# Fitting a nanobody to a Coxiellaceae STAS domain

A phenylalanine stood out at this site on the STAS domain-containing protein from Coxiellaceae: it sat on a strand and offered a binder both a backbone to hydrogen-bond with and a hydrophobic side chain to rest against. The binder was a 124-residue nanobody. All structures and outcomes here were predicted by computation, and none was tested experimentally.

Target sequence: MTSNVFKVSGAITFETALALRKRGDRWIEKEKDILVDFQAVDQCNSAGLAVMTAWLRKAKRLNKSIGFIKIPSSLRVIAAVCGMTEILGIE

Starting nanobody: QVQLVESGGGLVQAGGSLKVSCAASGRPVSSAAMAWFRQAPGKEREFVSGINLWGNLRYADSVKGRFTISRDNTKNTVSLQMDSLKPEDTAVYYCAASGPSIFGGRSPLFYAYWGQGTQVTVSS

The predicted pose of the binder on its target:
């Protein structure tokens, strides 16, 4: 049993998205299973969906498992407005 | 609301075959990552096989070539066909289903819903 939880914190905005994407990419490259935990995210906008989509696409391409937990309600609302709930598996 | 019920366990001779099934209710099996785990006495629950949300099949190395996972969307079931059984396959077999936004995984942490398990015993 190894830790495979990638914890995200702070703000997810257009200014922070690239660095965050790269950190998650490195996790996806290193681990077979990746669980992304958004509990410590305090602000986010549509940049969050772009990052999640990029991570999801990378995990699929590398035949890795991925999950997103504790997704902020603001991102859930944005996903619904943008028609992205099915792609991201958001309820 | 989501419920998983395993069936099909039993006693079988080494080298034999057995099929365990998992009936799901409250949610289509096609809308979740589905997996089989097993737990032998005194050991941790371990991944056996799974179907991720993209439909890709996964097997633990110890069961590759002997076990086949399948999904029947009409009956809303997931099954595990176990061939060439060995005494070390003896365990309680659990069906598991992911919650939202989980596309699969080999650790129990990826699964929100669990059945109560079915005992498989392989005698030598």
């Amino acid at each position: 049993m190894t830790s495979n939880v990638f914890k995200v914190s702070g703000a997810i905005t257009f200014e922070t998205a690239l660095a965050l994407r790269k950190r998650g990419d490195r996790w996806i490259e290193k681990e077979k299973d990746i669980l992304v935990d958004f509990q410590a995210v305090d602000q986010c906008n549509s940049a969050g969906l772009a990052v999640m989509t990029a991570w999801l696409r990378k995990a699929k391409r590398l035949n890795k498992s991925i999950g997103f937990i504790k997704i902020p309600s603001s991102l859930r609302v944005i996903a619904a407005v943008c028609g992205m709930t099915e792609i991201l598996g958001i309820e | 609301q989501v419920q998983l019920v395993e069936s099909g366990g039993g006693l079988v001779q080494a080298g034999g075959s057995l099929k365990v099934s998992c009936a799901a209710s409250g949610r289509p099996v096609s809308s979740a990552a589905m997996a089989w785990f097993r737990q032998a006495p005194g050991k941790e629950r371990e991944f056996v096989s799974g179907i991720n949300l993209w439909g890709n099949l996964r097997y633990a190395d110890s069961v590759k070539g002997r076990f086949t996972i399948s999904r029947d969307n009409t009956k809303n079931t997931v099954s595990l066909q176990m061939d060439s059984l060995k005494p070390e396959d003896t365990a309680v077999y659990y069906c598991a289903a992911s919650g939202p936004s989980i596309f699969g995984g080999r650790s129990p942490l990826f699964y929100a819903y669990w059945g109560q398990g079915t005992q498989v015993t392989v005698s030598s």

Numbering runs sequentially along each chain and does not follow an antibody scheme. At the start, the nanobody's third binding loop, CDR3, lay along target residues S65 to F68 and reached across to a second strand, D33 to L35. From CDR2, W54 leaned on a target helix at L56, A59 and K60. Each mutant carried two nanobody mutations and was compared with its parent, the incumbent, meaning the best design up to that point.

## 1. G104->L and G105->I

Two adjacent CDR3 glycines received branched side chains. G104 had only grazed target S65 and I66, while the backbone of G105 had hydrogen-bonded to S65. Against the incumbent, predicted binding was far weaker, and the starting design stayed.

The mutant could not be placed reliably on the target. Glycine permits backbone angles and close approaches that other residues resist, so the loop may have needed that freedom at one or both positions.

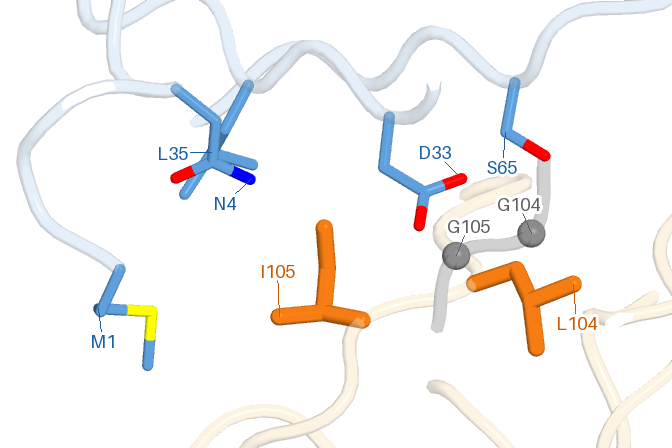
G104->L and G105->I near target D33, L35 and S65, with old side chains in gray, new ones in orange and target residues in blue. In every panel, a dashed line is a polar contact in that particular model; some don't hold up in repeat predictions, and the text doesn't count them.

## 2. G104->H and L109->S

In CDR3, G104, at the edge of target S65 and I66, became histidine, and L109, which had brushed target L35, became serine. With this variant, binding was expected to fall far below the incumbent's, so neither mutation was kept.

No dependable pose emerged. A second bulky replacement at 104 hinted that the loop had little room there, although losing the hydrophobic leucine could also have mattered.

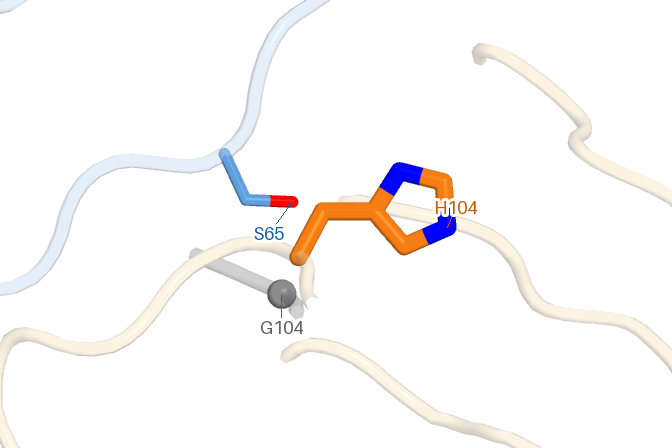
G104->H beside target S65.

## 3. R58->H and R106->L

Two arginines were replaced. R58 in CDR2 had hydrogen-bonded to target S65, and R106 in CDR3 had rested on target D33 and bonded to it through its backbone. The mutations boosted predicted affinity, and this mutant became the incumbent.

H58 bonded to the backbone of target N63. L106 kept both D33 contacts and added packing against target K32. Removing positive charge beside that lysine plausibly helped, since leucine can lie along its carbon chain without repulsion, but the two contributions were not separated.

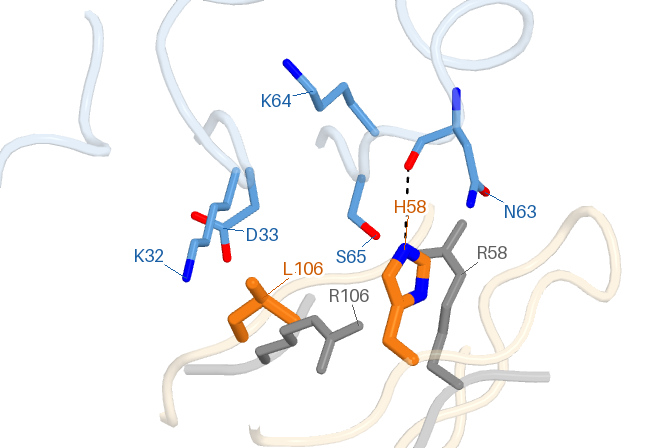
R58->H and R106->L with target K32, D33, N63 and S65.

## 4. F103->T and L106->F

F103 in CDR3 had nestled among target L56, I66, F68 and L88 while pairing backbones with I66, and L106 had covered target K32 and D33. Threonine and phenylalanine in their places yielded a far looser binder in the prediction, and the incumbent stood.

T103 kept the backbone pairing and added another bond to I66, but lost the hydrophobic packing. F106 preserved leucine's contacts, while H58 lost its bond to target N63. The vacated hydrophobic patch seemed the likeliest cost, one that an extra hydrogen bond apparently could not repay.

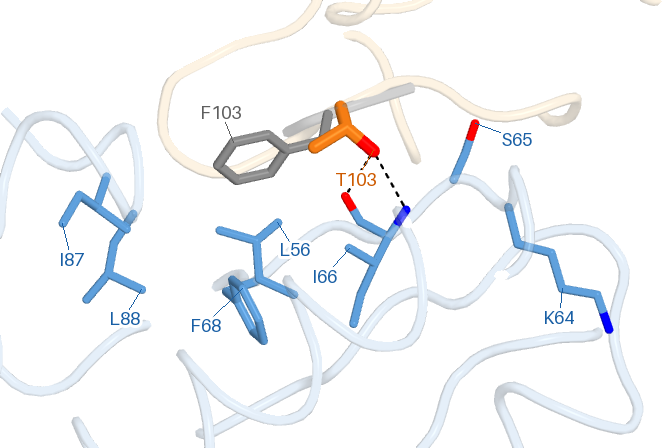
F103->T among target L56, I66, F68 and L88.

## 5. P100->S and G104->F

This mutant exchanged CDR3's P100, which had lain against target E91, for serine, and G104, lightly touching target S65 and I66, for phenylalanine. The computed verdict was binding greatly weakened relative to the incumbent, and both were discarded.

The complex was too uncertain to read. Proline restrains a backbone and glycine frees it, so either mutation might have altered the loop's shape.

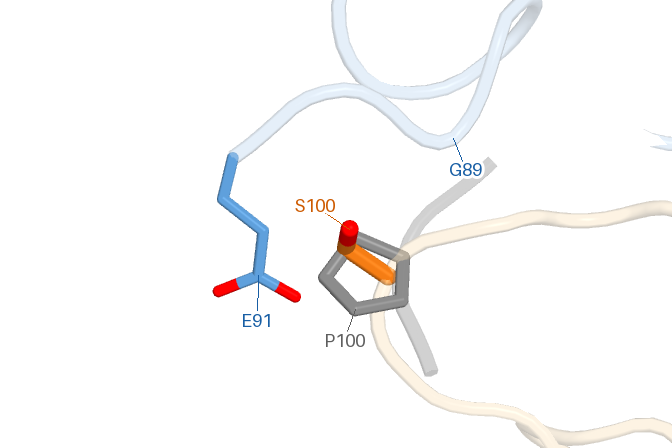
P100->S laid onto the earlier design's pose, near target G89 and E91.

## 6. G104->F and F110->T

Phenylalanine again replaced G104 near target S65, now with threonine replacing F110, the CDR3 ring that had spanned target D33, I34 and L35. Compared with the incumbent, modelled binding was much weaker, and nothing carried forward.

No trustworthy pose was found. Threonine was probably too small to cover that strand. All four mutants lacking G104 had fared very poorly, which suggested a need for glycine, though none had changed it alone.

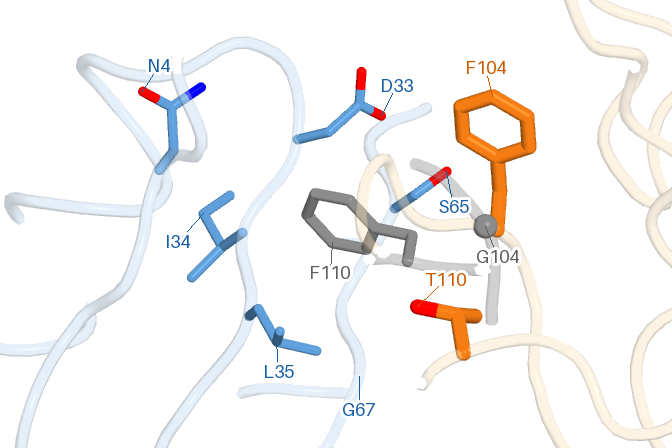
G104->F and F110->T with target D33, I34, L35 and S65.

## 7. S107->Y and L109->F

Aromatic rings went into CDR3 at S107, which had skimmed target D33, and L109, which in this incumbent lay against target L35. Binding was expected to drop sharply relative to the incumbent, which was retained.

Yet Y107 packed against D33, F109 reached target M1 as well as L35, and H58 gained a bond to target N63. These contacts did not explain the result: a fuller interface was not necessarily a better one.

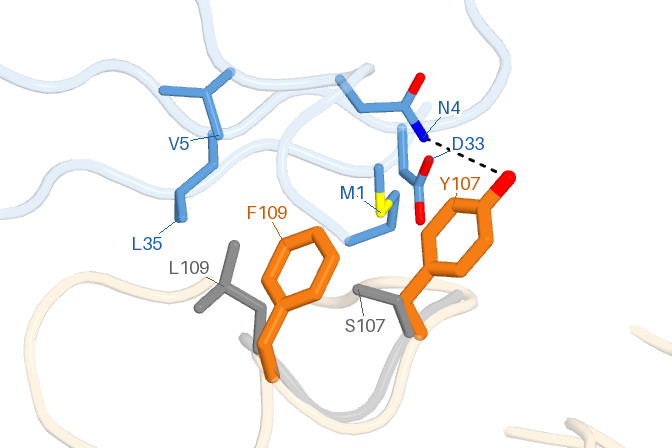
S107->Y and L109->F near target M1, D33 and L35.

## 8. A32->H and N56->Q

A32 in CDR1 had made no lasting contact, whereas N56 in CDR2 had both touched and hydrogen-bonded to target N63. Changing them to histidine and glutamine raised predicted affinity, giving a new incumbent.

Q56 still lay against N63 but now bonded to the backbone of target K60. Glutamine's extra methylene probably supplied the reach to that helix. H32 stayed off the target, though an indirect contribution could not be excluded.

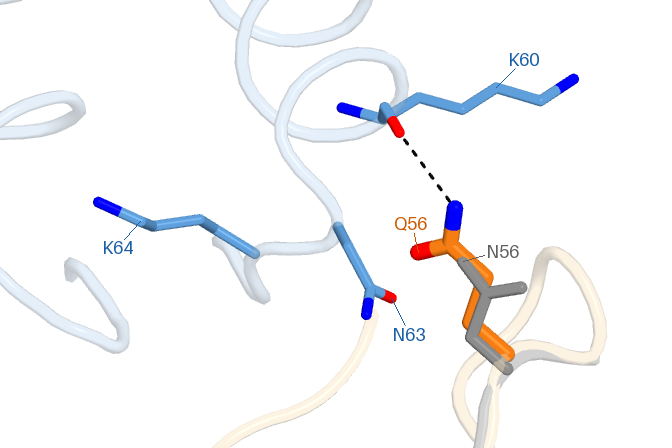
N56->Q with target K60, N63 and K64.

## 9. H58->N and S101->G

H58 had bonded to the backbone of target N63. S101 in CDR3 had paired backbones with target F68 and G89, packed against F68, and made further bonds to the L88 and G89 backbones. The smaller replacements gave a binder predicted to be looser, and they were dropped.

N58 scarcely reached N63, and G101 retained only the backbone pairing. F103 gained contact with target G89, but this apparently did not offset the lost side-chain interactions.

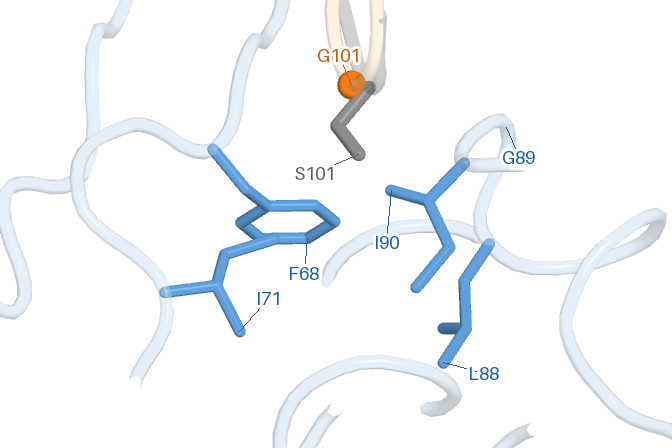
S101->G beside target F68, L88 and G89.

## 10. L106->I and F110->W

L106 had rested on target K32 and D33, and F110 on target D33 through L35. For these chemically conservative swaps, the prediction was binding much weakened from the incumbent's, so neither survived.

I106 kept only its backbone bond to D33. W110 hydrogen-bonded to D33 but packed against L35 alone. Elsewhere, H58 and S101 lost their bonds to the backbones of target N63 and L88, respectively. Earlier branching at 106 or a larger ring at 110 may have shifted how the nanobody sat.

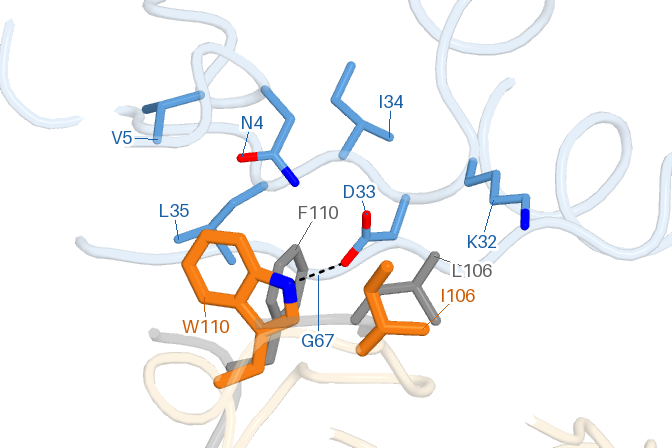
L106->I and F110->W along target K32, D33, I34 and L35.

## 11. I102->D and F103->Y

I102 in CDR3 had covered target G67, next to F103 in its hydrophobic patch of target L56, I66, F68 and L88. With aspartate and tyrosine there, predicted binding was far weaker than the incumbent's, and the mutant was set aside.

It had no reliable bound arrangement. Burying a carboxylate or hydroxyl without a partner is costly, which could have counted against either mutation.

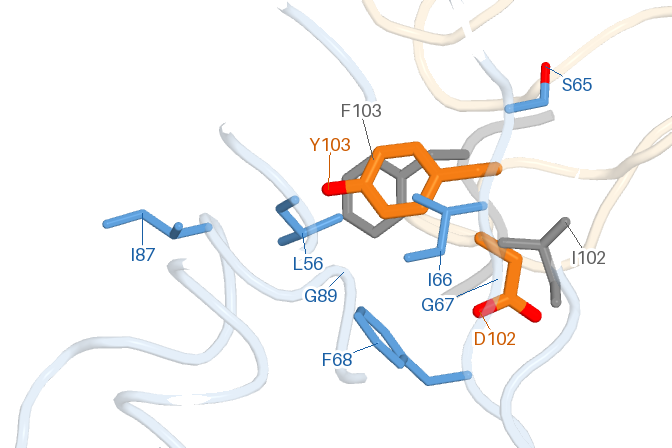
I102->D and F103->Y laid onto the earlier design's pose, with target L56, I66, G67 and F68.

## 12. S107->V and F110->P

Valine replaced S107, at the fringe of target D33, and proline replaced F110, which had lain across target D33, I34 and L35. Binding was expected to decrease steeply, leaving the incumbent in place.

The pose was unresolved. Proline both removed a broad ring and constrained the backbone, making it the more obvious suspect, although valine's share was unknown.

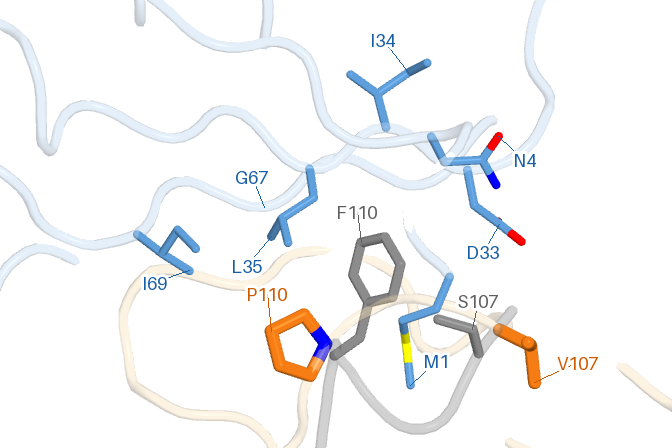
S107->V and F110->P near target D33, I34 and L35.

## 13. P100->M and F103->I

P100, here only brushing target F68 and G89, became methionine. F103, seated against target L56, I66, F68 and L88, became isoleucine. The mutations severely compromised modelled affinity and were not adopted.

No convincing complex formed. Taken with the threonine and tyrosine mutants, this suggested that position 103 needed a large, wholly nonpolar ring, though each had carried a second mutation.

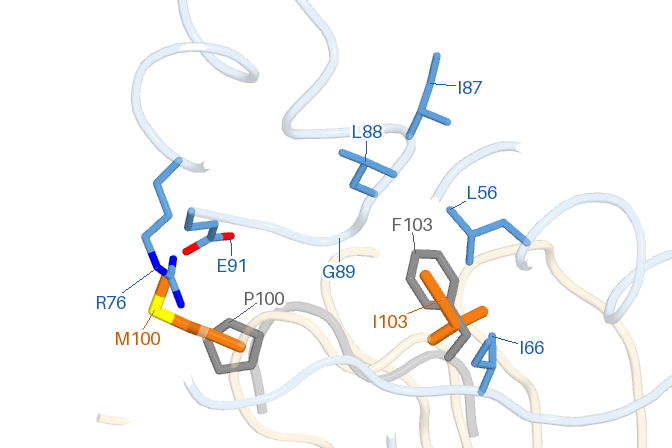
P100->M and F103->I with target L56, I66, L88, G89 and E91.

## 14. L53->V and L109->I

L53 in CDR2 had no persistent target contact, and L109 now only grazed target V5 and L35. Valine and isoleucine yielded a binder predicted to be tighter, which became the incumbent.

I109 settled against L35, V53 remained off the target, and R27 in CDR1 gained a salt bridge to target E91. Isoleucine's shape may have suited L35 better, but the distant salt bridge suggested a wider adjustment that either mutation could have caused.

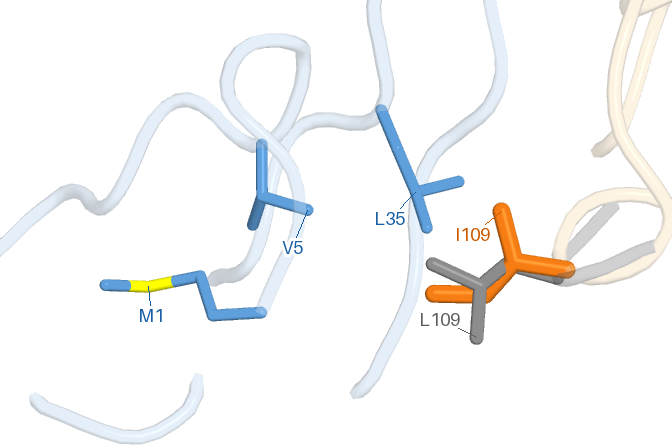
L109->I beside target M1, V5 and L35.

## 15. N52->E and S101->F

Glutamate replaced CDR2's N52, which had skimmed target K64 and S65. Phenylalanine replaced S101, which had bonded to the backbones of target F68, L88 and G89. The computed call was greatly weakened binding, and the incumbent held.

The mutant's position on the target was uncertain. A ring at 101 could not supply serine's hydroxyl bonds and probably crowded the closely paired backbones. The glutamate's effect could not be separated.

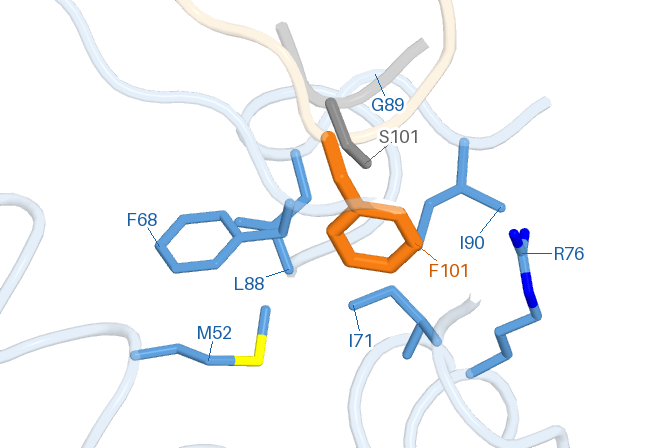
S101->F among target F68, I71, L88 and G89.

## 16. N52->S and P100->L

N52, marginally touching target K64 and S65, became serine, and P100, against target E91, became leucine. Binding was expected to decrease relative to the incumbent, so both were left behind.

S52 made no steady contact, while L100 still met E91. However, R27 lost its salt bridge, and S101 traded its side-chain bonds to target L88 and G89 for one to the F68 backbone. Proline may have helped hold the neighbouring serine in position.

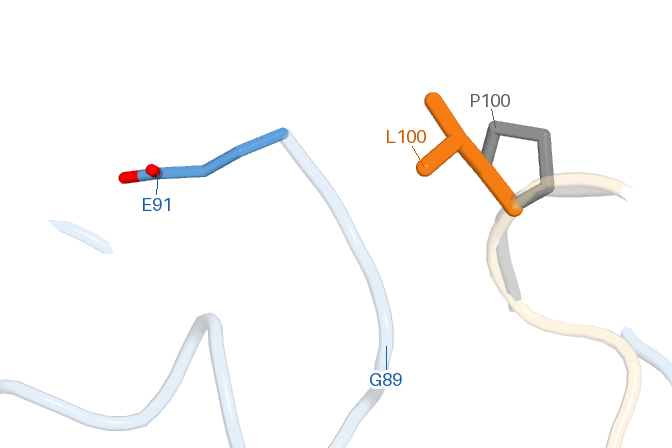
P100->L near target G89 and E91.

## 17. V53->I and Q56->N

V53, without a steady contact, became isoleucine. Q56, which had bonded to the backbone of target K60 and rested on N63, reverted to asparagine. These mutations lowered predicted affinity, and the incumbent remained.

I53 also stayed off the target, and N56 returned to bonding with and packing against N63. This mirrored mutant 8 and strengthened the case for glutamine's longer reach without isolating it.

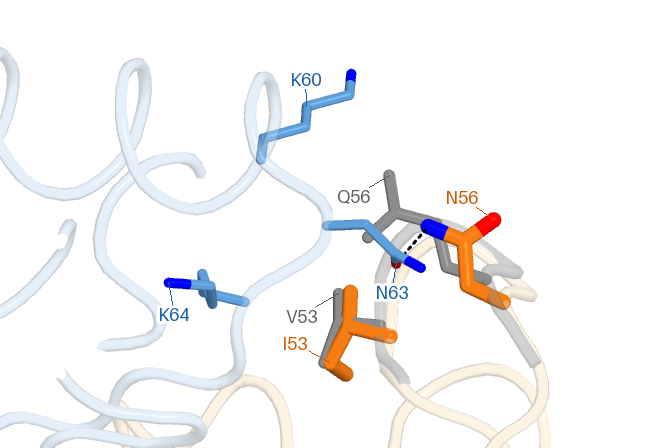
V53->I and Q56->N with target K60, N63 and K64.

## 18. S101->L and S107->Y

Two CDR3 serines were enlarged: S101, bonded to target F68, L88 and G89, and S107, just touching target N4 and D33. The result was a far looser binder by prediction, and it was not kept.

No pose could be assigned with confidence. Leucine may have crowded position 101, as suspected for phenylalanine, but Y107 had also appeared in an earlier large loss, so either could have been responsible.

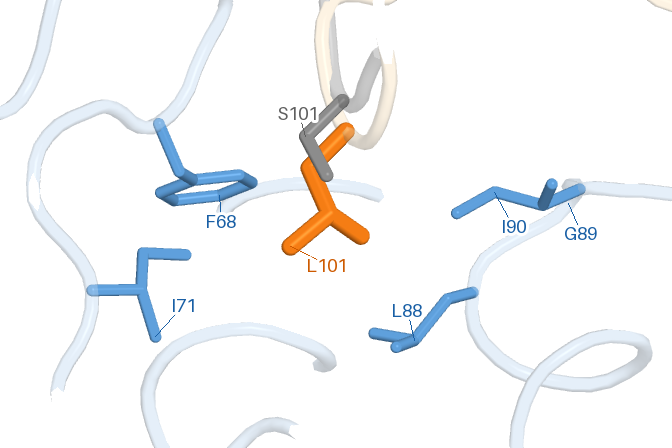
S101->L among target F68, I71, L88 and G89.

## 19. I102->L and L106->D

Leucine replaced I102 over target G67, and aspartate replaced L106 against target K32 and D33. Predicted binding came out weakened relative to the incumbent, which stayed.

L102 still covered G67. D106 formed a salt bridge with K32 but brought its negative charge close to D33, and that repulsion may have outweighed the gain. The R27 salt bridge and H58's bond to the target N63 backbone also disappeared, while F110 exchanged contact with target I34 for I66.

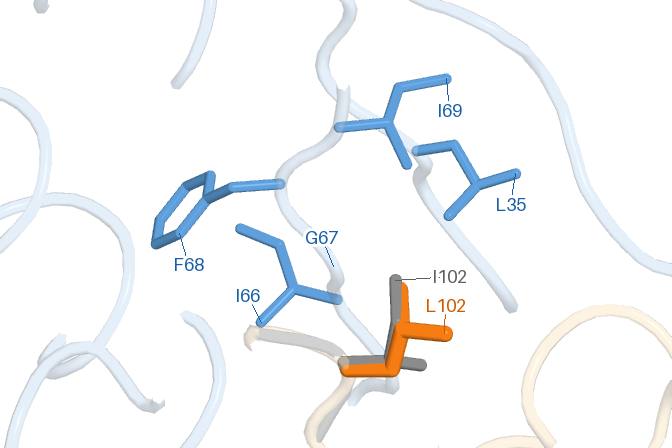
I102->L beside target I66, G67 and F68.

## The resulting nanobody

The best design overall was mutant 14, carrying A32->H, L53->V, N56->Q, R58->H, R106->L and L109->I. It was predicted to bind far better than the start, with a confidently modelled interface.

Final sequence: QVQLVESGGGLVQAGGSLKVSCAASGRPVSSHAMAWFRQAPGKEREFVSGINVWGQLHYADSVKGRFTISRDNTKNTVSLQMDSLKPEDTAVYYCAASGPSIFGGLSPIFYAYWGQGTQVTVSS

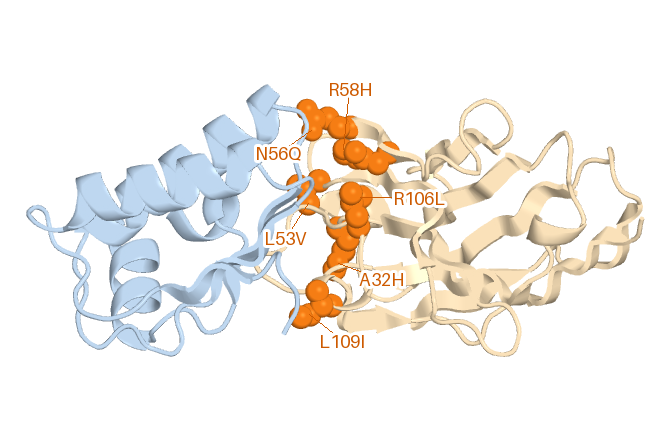
The whole final complex, with the target in pale blue, the nanobody in pale orange and side chains that differ from the start as orange spheres.

## What this target wants from a binder

The predictions favored a CDR3 that paired its backbone with target I66, F68 and G89. They preferred a small hydroxyl side chain at binder position 101, phenylalanine at 103 for the hydrophobic patch around target F68, and phenylalanine at 110 across target D33 to L35. Binder P100, I102, G104 and G105 appeared to support that fit. Because mutations came in pairs, these preferences remained inferences.

Around this core, the predictions favored leucine at 106 beside target K32 and D33, isoleucine at 109 against target L35, glutamine at 56 reaching target K60, and histidine at 58 bonding to target N63. Binder W54 lay against the target helix in both the starting and final designs but was never varied.

The predictions disfavored bulk at binder positions 101, 104 and 107, replacement of either anchoring phenylalanine, and negative charge next to target D33. Every predicted gain came from adjusting the surroundings while leaving binder residues 100 to 105 intact.